# Nanobody replacements at the interface with a DUF2203 domain-containing protein

Target, DUF2203 domain-containing protein: MPRLSKRTFSYDEAISLFPHVRDLTRAAVQQIETLVHTLESRGELETRRQELEEAQERIFRAWAQRVQALGAEVKGPWLVDWDSGDGYYCWRFPEEALAFFHSYEDGFAGRLPIN

Starting nanobody (numbered sequentially, not by an antibody scheme): EVQLVESGGGLVQPGGSLRLSCAASGFTVKTHIMAWFRQAPGKEREGVSGIFSLANYTYYADSVKGRFTISSDNAKNTVYLQMNSLRPEDTAVYYCARSLIIRPPGLTPEQYDYWGKGTLVTVSS

Predicted starting complex, target first:
């Protein structure tokens, strides 16, 4: 891929993709939670810290790549933005719906409910 | 061995500025959630700001937004907190913290599993 075109979304288009993004995110979070739980139950969390760190990074990067391939933007763990042309439709796991919007300048903290 | 060493605290007048540093060893700052917390005498430890530099993500408590800036220098494995327009209510011991686990962003102390010893910031006339 020599270059990527930036995609913009209507709210309806973002809503159409949202369940897939939510499912991808839930799966990535669950992989990390399972790994942590396993190491904790064995008393190995600290002794195998580097392995956990490397696995977390791989899971996060694979998740980010999948989300980006759908045209959405990764802005943090587990925060996804859809560029509307005027700002971002904004979702953070584990929110149940795609229900917030913020301007390009305001960021996540300045987001407002969509009504 | 994981270590977090804070520095840069001190006495400053209201309206002044300080820059705190958190030098990390035993792990890579870039791939971890890092945060600053503070604790004033007689109060609970409260979150100030966090950063996940792998995704270029920063976040702030409402009380410091616009005045404080968190950043990292990944080559030096160091996190910074630039504190401007300081007020007497900013007086506290400031702690650097790390979360081993990539979690949704938060400023709840229970999300962080390693803590520095803290650096004292005093804002008074």
């Amino acid at each position: 891929m020599p270059r990527l075109s930036k995609r913009t979304f209507s709210y309806d288009e973002a809503i159409s993709l949202f369940p897939h993004v939510r499912d991808l995110t839930r799966a990535a979070v669950q992989q990390i939670e399972t790994l942590v739980h396993t190491l904790e139950s064995r008393g190995e969390l600290e002794t195998r810290r580097q392995e956990l760190e490397e696995a977390q990074e791989r899971i996060f990067r694979a998740w980010a790549q999948r989300v980006q391939a759908l045209g959405a933007e990764v802005k943090g763990p587990w925060l996804v933005d859809w560029d509307s042309g005027d700002g971002y439709y904004c979702w953070r796991f584990p929110e149940e719906a795609l229900a917030f919007f913020h301007s390009y300048e305001d960021g996540f903290a300045g987001r407002l409910p969509i009504n | 061995e994981v270590q977090l060493v804070e520095s840069g605290g001190g006495l400053v007048q209201p309206g002044g500025s300080l820059r705190l540093s958190c030098a990390a060893s035993g792990f890579t700052v870039k791939t971890h959630i890092m945060a600053w917390f503070r604790q004033a005498p007689g109060k609970e430890r409260e979150g100030v700001s966090g950063i996940f530099s792998l995704a270029n993500y920063t976040y702030y408590a409402d009380s410091v937004k616009g005045r404080f800036t968190i950043s990292s220098d990944n080559a030096k494995n160091t996190v910074y907190l630039q504190m401007n327009s300081l007020r007497p209510e900013d007086t506290a011991v400031y702690y650097c913290a790390r979360s081993l686990i990539i979690r949704p962003p938060g400023l709840t102390p229970e999300q962080y599993d390693y803590w520095g010893k803290g650096t004292l910031v005093t804002v008074s006339s």

All structures and changes in binding were predicted computationally, and none was measured experimentally.

## Mutant 1

The binder replacements His32→Lys, Phe52→Asp, Leu54→Trp and Leu100→Trp gave a large predicted loss against the starting design. Originally, His32 met target Glu53, Phe52 and Leu54 shared target Phe60, and Leu100 lay against target Leu45 and Leu52. The mutant could not be placed reliably, leaving its contacts unknown.

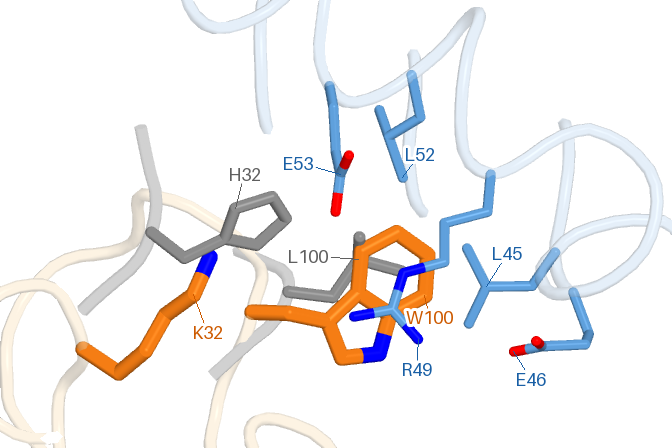
Leu100→Trp and His32→Lys near target Leu45, Leu52 and Glu53, with old side chains gray, new ones orange and target residues blue. In every panel, a dashed line is a polar contact in that particular model; only those that persist from model to model count as bonds in the text.

## Mutant 2

For Arg103→Trp with Tyr114→Arg, both in CDR3, the predicted effect was strongly negative. Arg103 had only grazed target Pro77 and Trp78, whereas Tyr114 had hydrogen-bonded to target Glu46. No dependable complex emerged to explain the result.

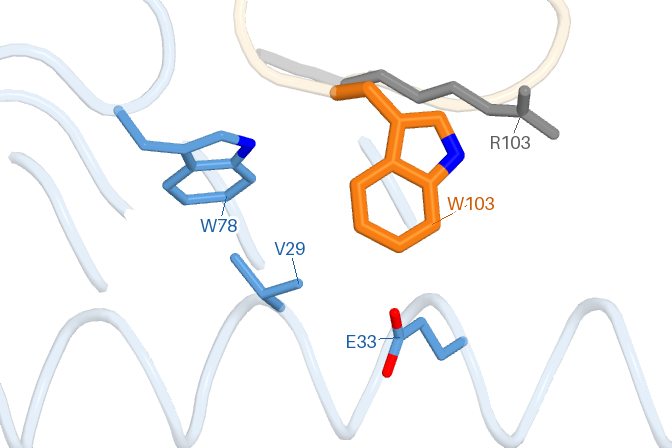
Arg103→Trp beside target Val29, Glu33 and Trp78.

## Mutant 3

Tyr57→Lys and Leu100→Val produced a large predicted loss. Tyr57, in CDR2, had covered target Gly76 and Leu79. Exchanging that ring for a charge and shortening Leu100 may have weakened two nonpolar contacts, although the new arrangement was uncertain.

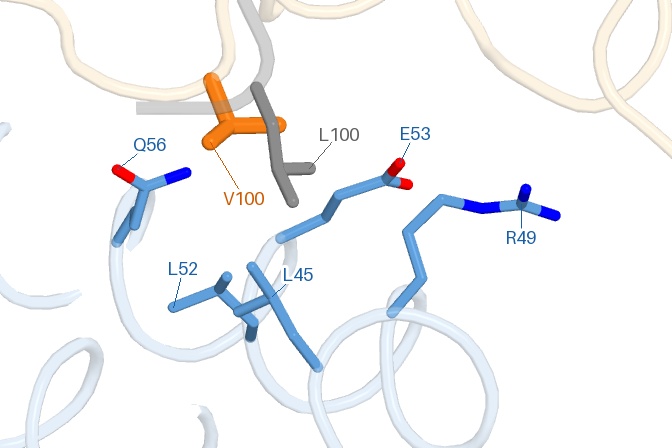
Leu100→Val overlaid on the earlier pose, near target Leu45 and Leu52.

## Mutant 4

Tyr57→Glu and Tyr114→Glu had a strongly negative predicted effect. Glu57 traded the ring's packing for a salt bridge to target Arg92. Glu114 put a like charge beside target Glu46, formerly a hydrogen-bond partner. Repulsion and lost packing plausibly outweighed the bridge.

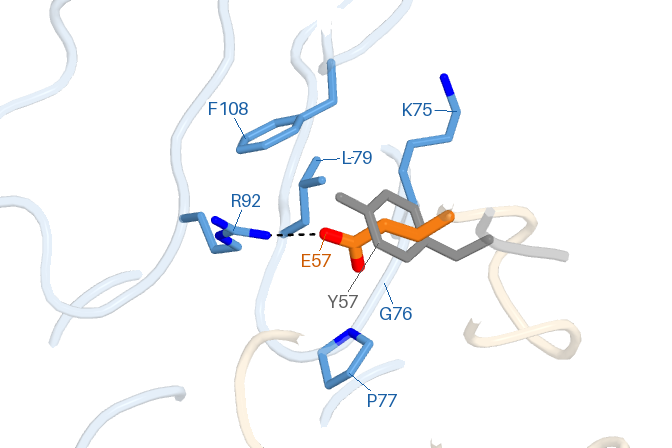
Tyr57→Glu with target Gly76, Leu79 and Arg92.

## Mutant 5

Thr31→Ser with Ile102→Pro led to a predicted loss. Binder residue 31 moved from target Glu57 to Glu53. Ile102 had nestled among target Gln56, Phe60, Pro77 and Trp78, with backbone hydrogen bonds to Gln56 and Trp78. Proline, which lacks an amide hydrogen, kept only the Trp78 bond and lay against target Ile32 and Glu33.

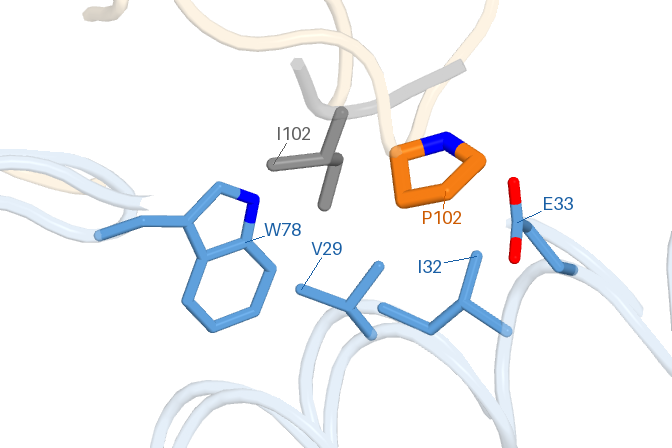
Ile102→Pro near target Ile32 and Trp78, with the old binder overlaid on the new pose.

## Mutant 6

Ala55→Met, Arg98→Phe, Leu100→Asp and Ile102→Gly left predicted binding essentially unchanged, and were not retained. Binder positions 100 and 102 lost most of their contact. In possible compensation, Met55 reached target Phe60 and Val74, Phe98 removed a positive charge beside target Arg49, and the Pro105 backbone hydrogen-bonded to target Arg92.

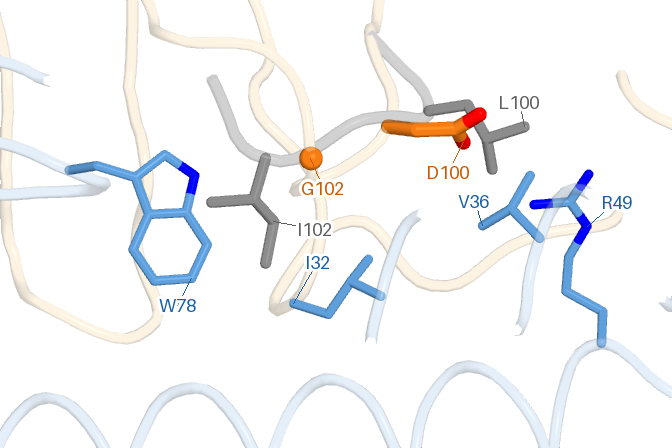
Ile102→Gly and Leu100→Asp near target Arg49 and Trp78, with the old binder overlaid on the new pose.

## Mutant 7

Combining Gly26→Thr, Phe52→Leu, Pro104→Glu and Pro105→Asn caused a large predicted loss. The Gly26 backbone had bonded to target Arg49, and the prolines had rested on target Trp78 and Pro77. Removing them may have loosened CDR3, but the mutant's position was unresolved.

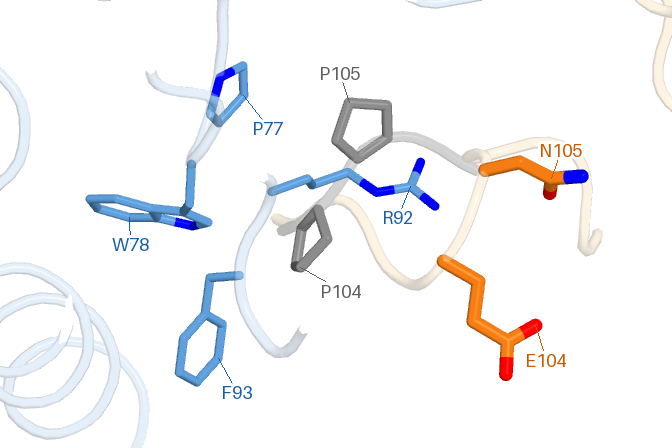
Pro104→Glu and Pro105→Asn overlaid on the earlier pose, near target Pro77 and Trp78.

## Mutant 8

With Ile33→Tyr, Phe52→Trp, Leu54→Asp and Pro104→Val, the predicted effect was strongly negative. Ile33 had lacked a steady partner, while the others had covered target Phe60, Pro77 and Trp78. Aspartate may suit that nonpolar surface poorly, though no trustworthy complex was obtained.

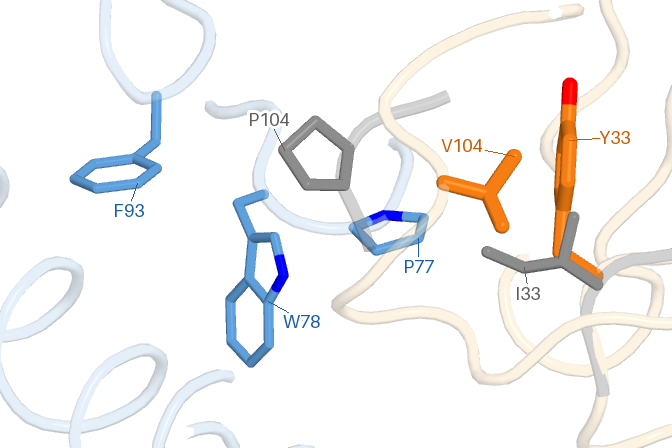
Pro104→Val and Ile33→Tyr overlaid on the earlier pose, near target Pro77 and Trp78.

## Mutant 9

Ile101→Lys and Ile102→Phe brought a large predicted loss. Ile101 had contacted target Ile32 and Val36, a hydrophobic helix face where a charge would probably be costly. Without a settled binding mode, the cause remained uncertain.

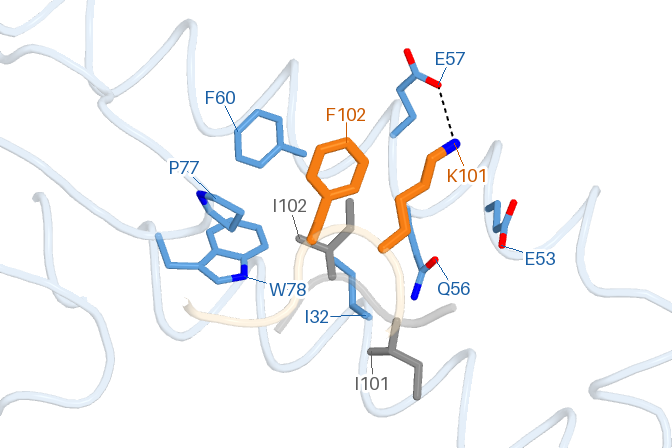
Ile102→Phe and Ile101→Lys with target Ile32, Phe60 and Trp78.

## Mutant 10

The predicted effect of Leu100→Val with Ile102→Phe was negative. Phe102 kept the isoleucine's packing partners and added target Ile32, but lost the backbone bond to target Trp78. The shorter Val100 merely brushed target Arg49 and Leu52 and no longer bonded to target Gln56, suggesting a less securely seated loop.

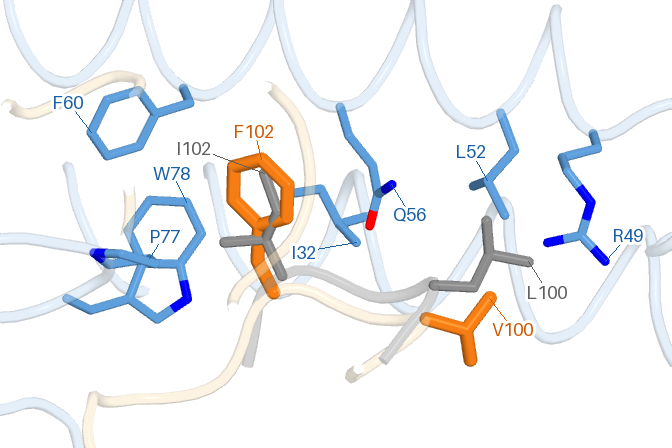
Ile102→Phe and Leu100→Val with target Leu52, Gln56 and Trp78.

## Mutant 11

Ile33→Asp, Leu54→Trp, Ile102→Val and Tyr114→Gly resulted in a large predicted loss. Trp54 spread across target Phe60, Arg61 and Ala64, while Asp33 hardly reached target Pro77. The binder shifted, Val102 lacked the isoleucine's backbone bonds, Gly114 lost target Glu46, and Tyr57 left target Gly76 and Leu79.

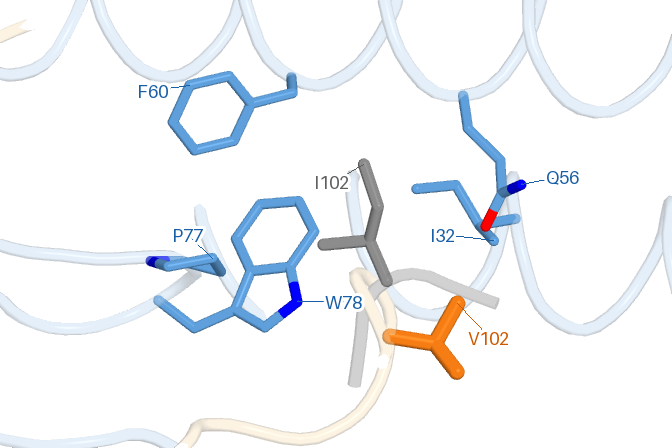
Ile102→Val with target Ile32, Gln56 and Trp78.

## Mutant 12

Phe52→Tyr, Tyr57→Asp, Ile102→Ala and Pro105→Ala had a strongly negative predicted effect. The original residues had surrounded the target's Gly76–Leu79 segment. Smaller or more polar side chains may have eroded that packing, but the mutant had no convincing placement.

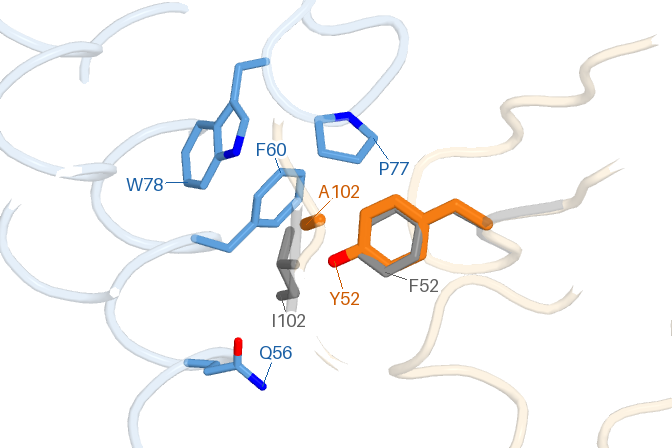
Ile102→Ala and Phe52→Tyr overlaid on the earlier pose, near target Phe60 and Pro77.

## Mutant 13

Thr31→Ser, Leu54→Met, Ala55→Thr and Tyr57→Phe yielded a predicted gain, displacing the starting design as the running best. Ser31 hydrogen-bonded to target Glu57, flexible Met54 extended beyond target Phe60 to Glu57 and Arg61, and Thr55 also reached Phe60. Phe57 kept target Gly76 and Leu79 and added Lys75, Pro77 and Phe108. Broader CDR2 packing probably helped, although no replacement was isolated.

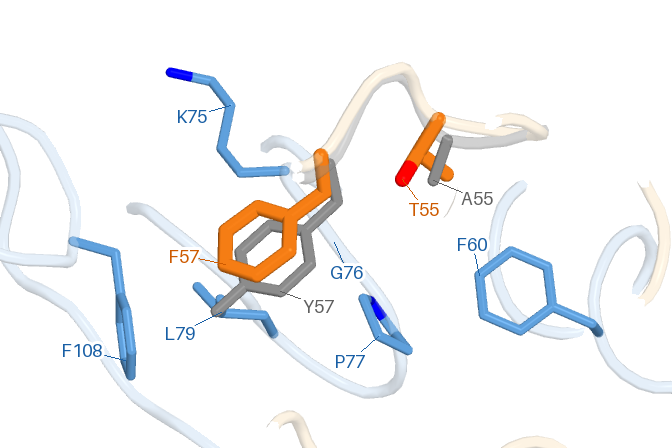
Tyr57→Phe and Ala55→Thr with target Phe60, Gly76, Leu79 and Phe108.

## Mutant 14

Against the new running best, Leu100→Pro and Pro105→Arg gave a large predicted loss. Pro100 lost the packing with target Leu45 and Leu52 and the backbone bond to target Gln56. Pro105 had met target Pro77 and Arg92, whereas arginine only skimmed the like-charged Arg92.

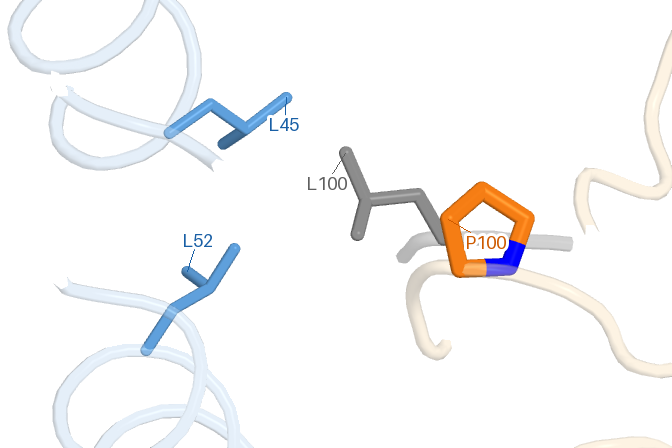
Leu100→Pro beside target Leu45 and Leu52.

## Mutant 15

His32→Ser and Ile33→Ser had a positive predicted effect and joined the running best. These CDR1 positions gave up target Glu53 and Pro77, and Ser31 lost its hydrogen bond. However, binder Pro105 gained target Leu79 and Phe108 and a backbone bond to target Arg92, so the benefit may have been indirect.

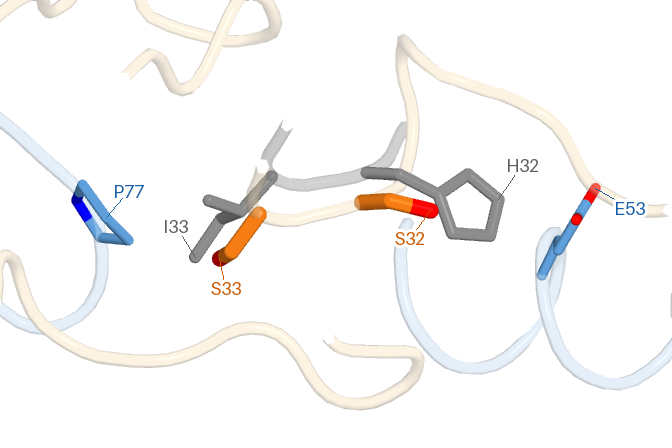
His32→Ser and Ile33→Ser with target Glu53 and Pro77.

## Mutant 16

Lys30→Ser, Pro105→Ile, Gly106→Ser and Thr108→Arg produced a predicted loss. Ser30 removed a like charge near target Arg61, but Ile105 retained only target Pro77, losing Leu79, Arg92 and Phe108. Binder positions 106 and 108 made no steady contact before or after.

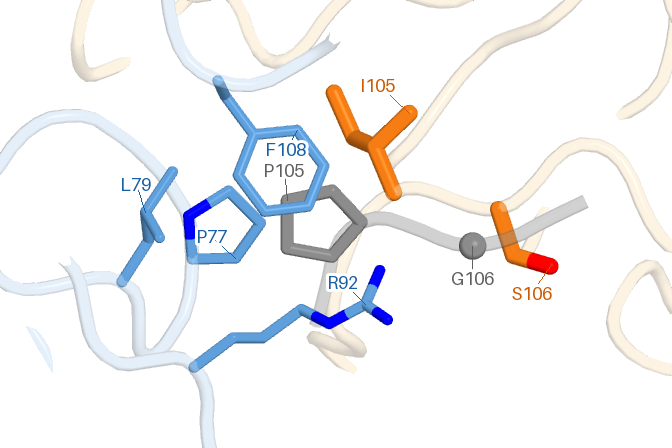
Pro105→Ile and Gly106→Ser with target Pro77, Leu79 and Arg92.

## Mutant 17

Ser33→Ile with Gly106→Ser was predicted to be roughly neutral, leaving the running best in place. Ile33 regained target Pro77, and Ser106 had no lasting partner. This hinted that His32→Ser mattered more in mutant 15, unless the present replacements offset each other.

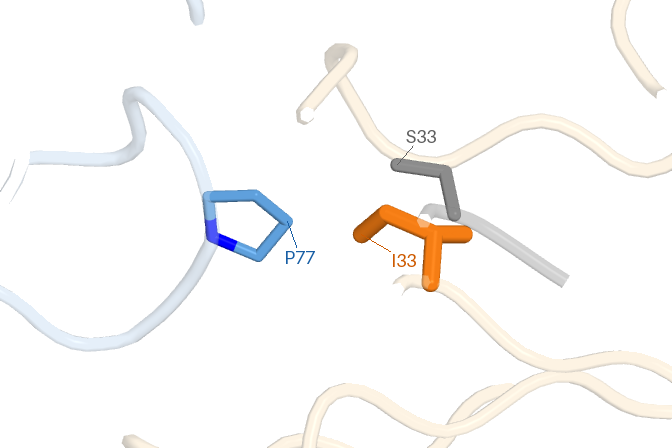
Ser33→Ile beside target Pro77.

## Mutant 18

For Pro105→Leu with Gly106→Ser, the predicted effect was negative. Leu105 preserved the backbone bond to target Arg92 but none of the proline's packing. Because Ser106 had been tolerated in mutant 17, losing the compact ring was the likelier cause.

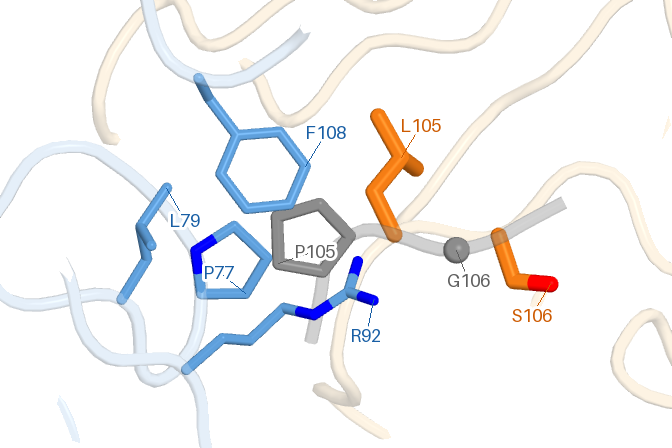
Pro105→Leu and Gly106→Ser with target Leu79, Arg92 and Phe108.

## Mutant 19

Phe27→Leu, Ile102→Tyr, Pro105→Arg and Gly106→Ala led to a predicted loss. Bulky Tyr102 left the isoleucine's site for target Ile32, Glu33 and Val36, Arg105 disengaged, and Leu100 lost its bond to target Gln56. Binder positions 27 and 106 stayed peripheral.

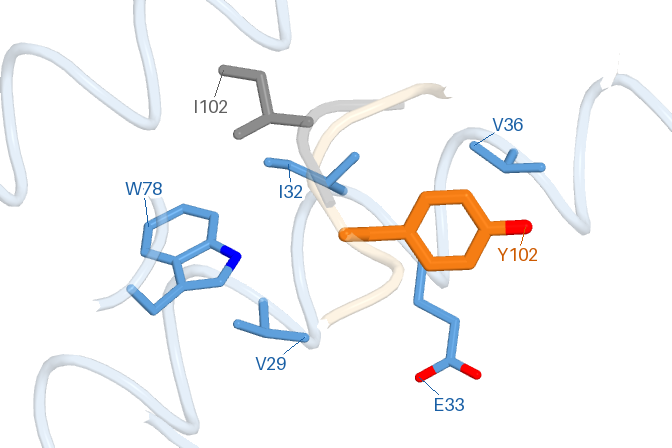
Ile102→Tyr near target Ile32, Glu33 and Val36, with the old binder overlaid on the new pose.

## Final design and target preferences

Mutant 15 was the overall best, carrying Thr31→Ser, His32→Ser, Ile33→Ser, Leu54→Met, Ala55→Thr and Tyr57→Phe. It showed a large predicted gain over the start and a confidently modelled interface.

Final sequence: EVQLVESGGGLVQPGGSLRLSCAASGFTVKSSSMAWFRQAPGKEREGVSGIFSMTNFTYYADSVKGRFTISSDNAKNTVYLQMNSLRPEDTAVYYCARSLIIRPPGLTPEQYDYWGKGTLVTVSS

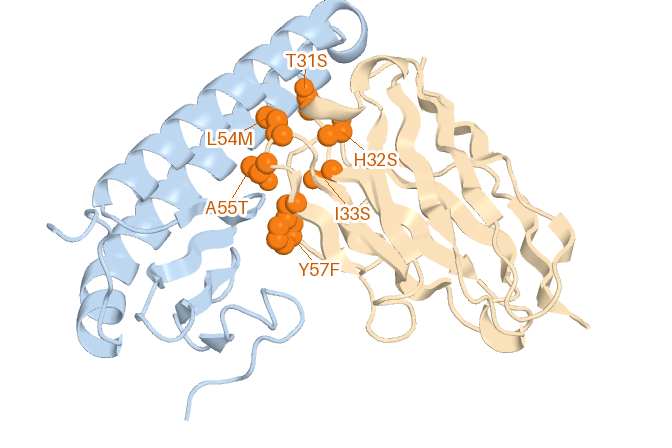
The final complex, with the target pale blue, the binder pale orange and side chains differing from the start as orange spheres.

The predictions favored largely nonpolar coverage of target Phe60 and the Gly76–Leu79 segment. The binder supplied this through aromatic Phe52 and Phe57, flexible Met54, compact Thr55, and the rings of Pro104 and Pro105. Its aliphatic Leu100, Ile101 and Ile102 lined the target helices, with backbone bonds to target Gln56 and Trp78. In CDR1, small polar residues suited positions 31–33, while Gly26 and Thr28 hydrogen-bonded to target Arg49 and Glu53.

The predictions disfavored mutants that put a charge at binder position 57 or 101, or replaced Phe52, Pro105 or Tyr114. Changes at binder positions 100 and 102 accompanied losses except in mutant 6, where other contacts may have compensated. Because every mutant combined replacements, these preferences for individual positions remained inferences.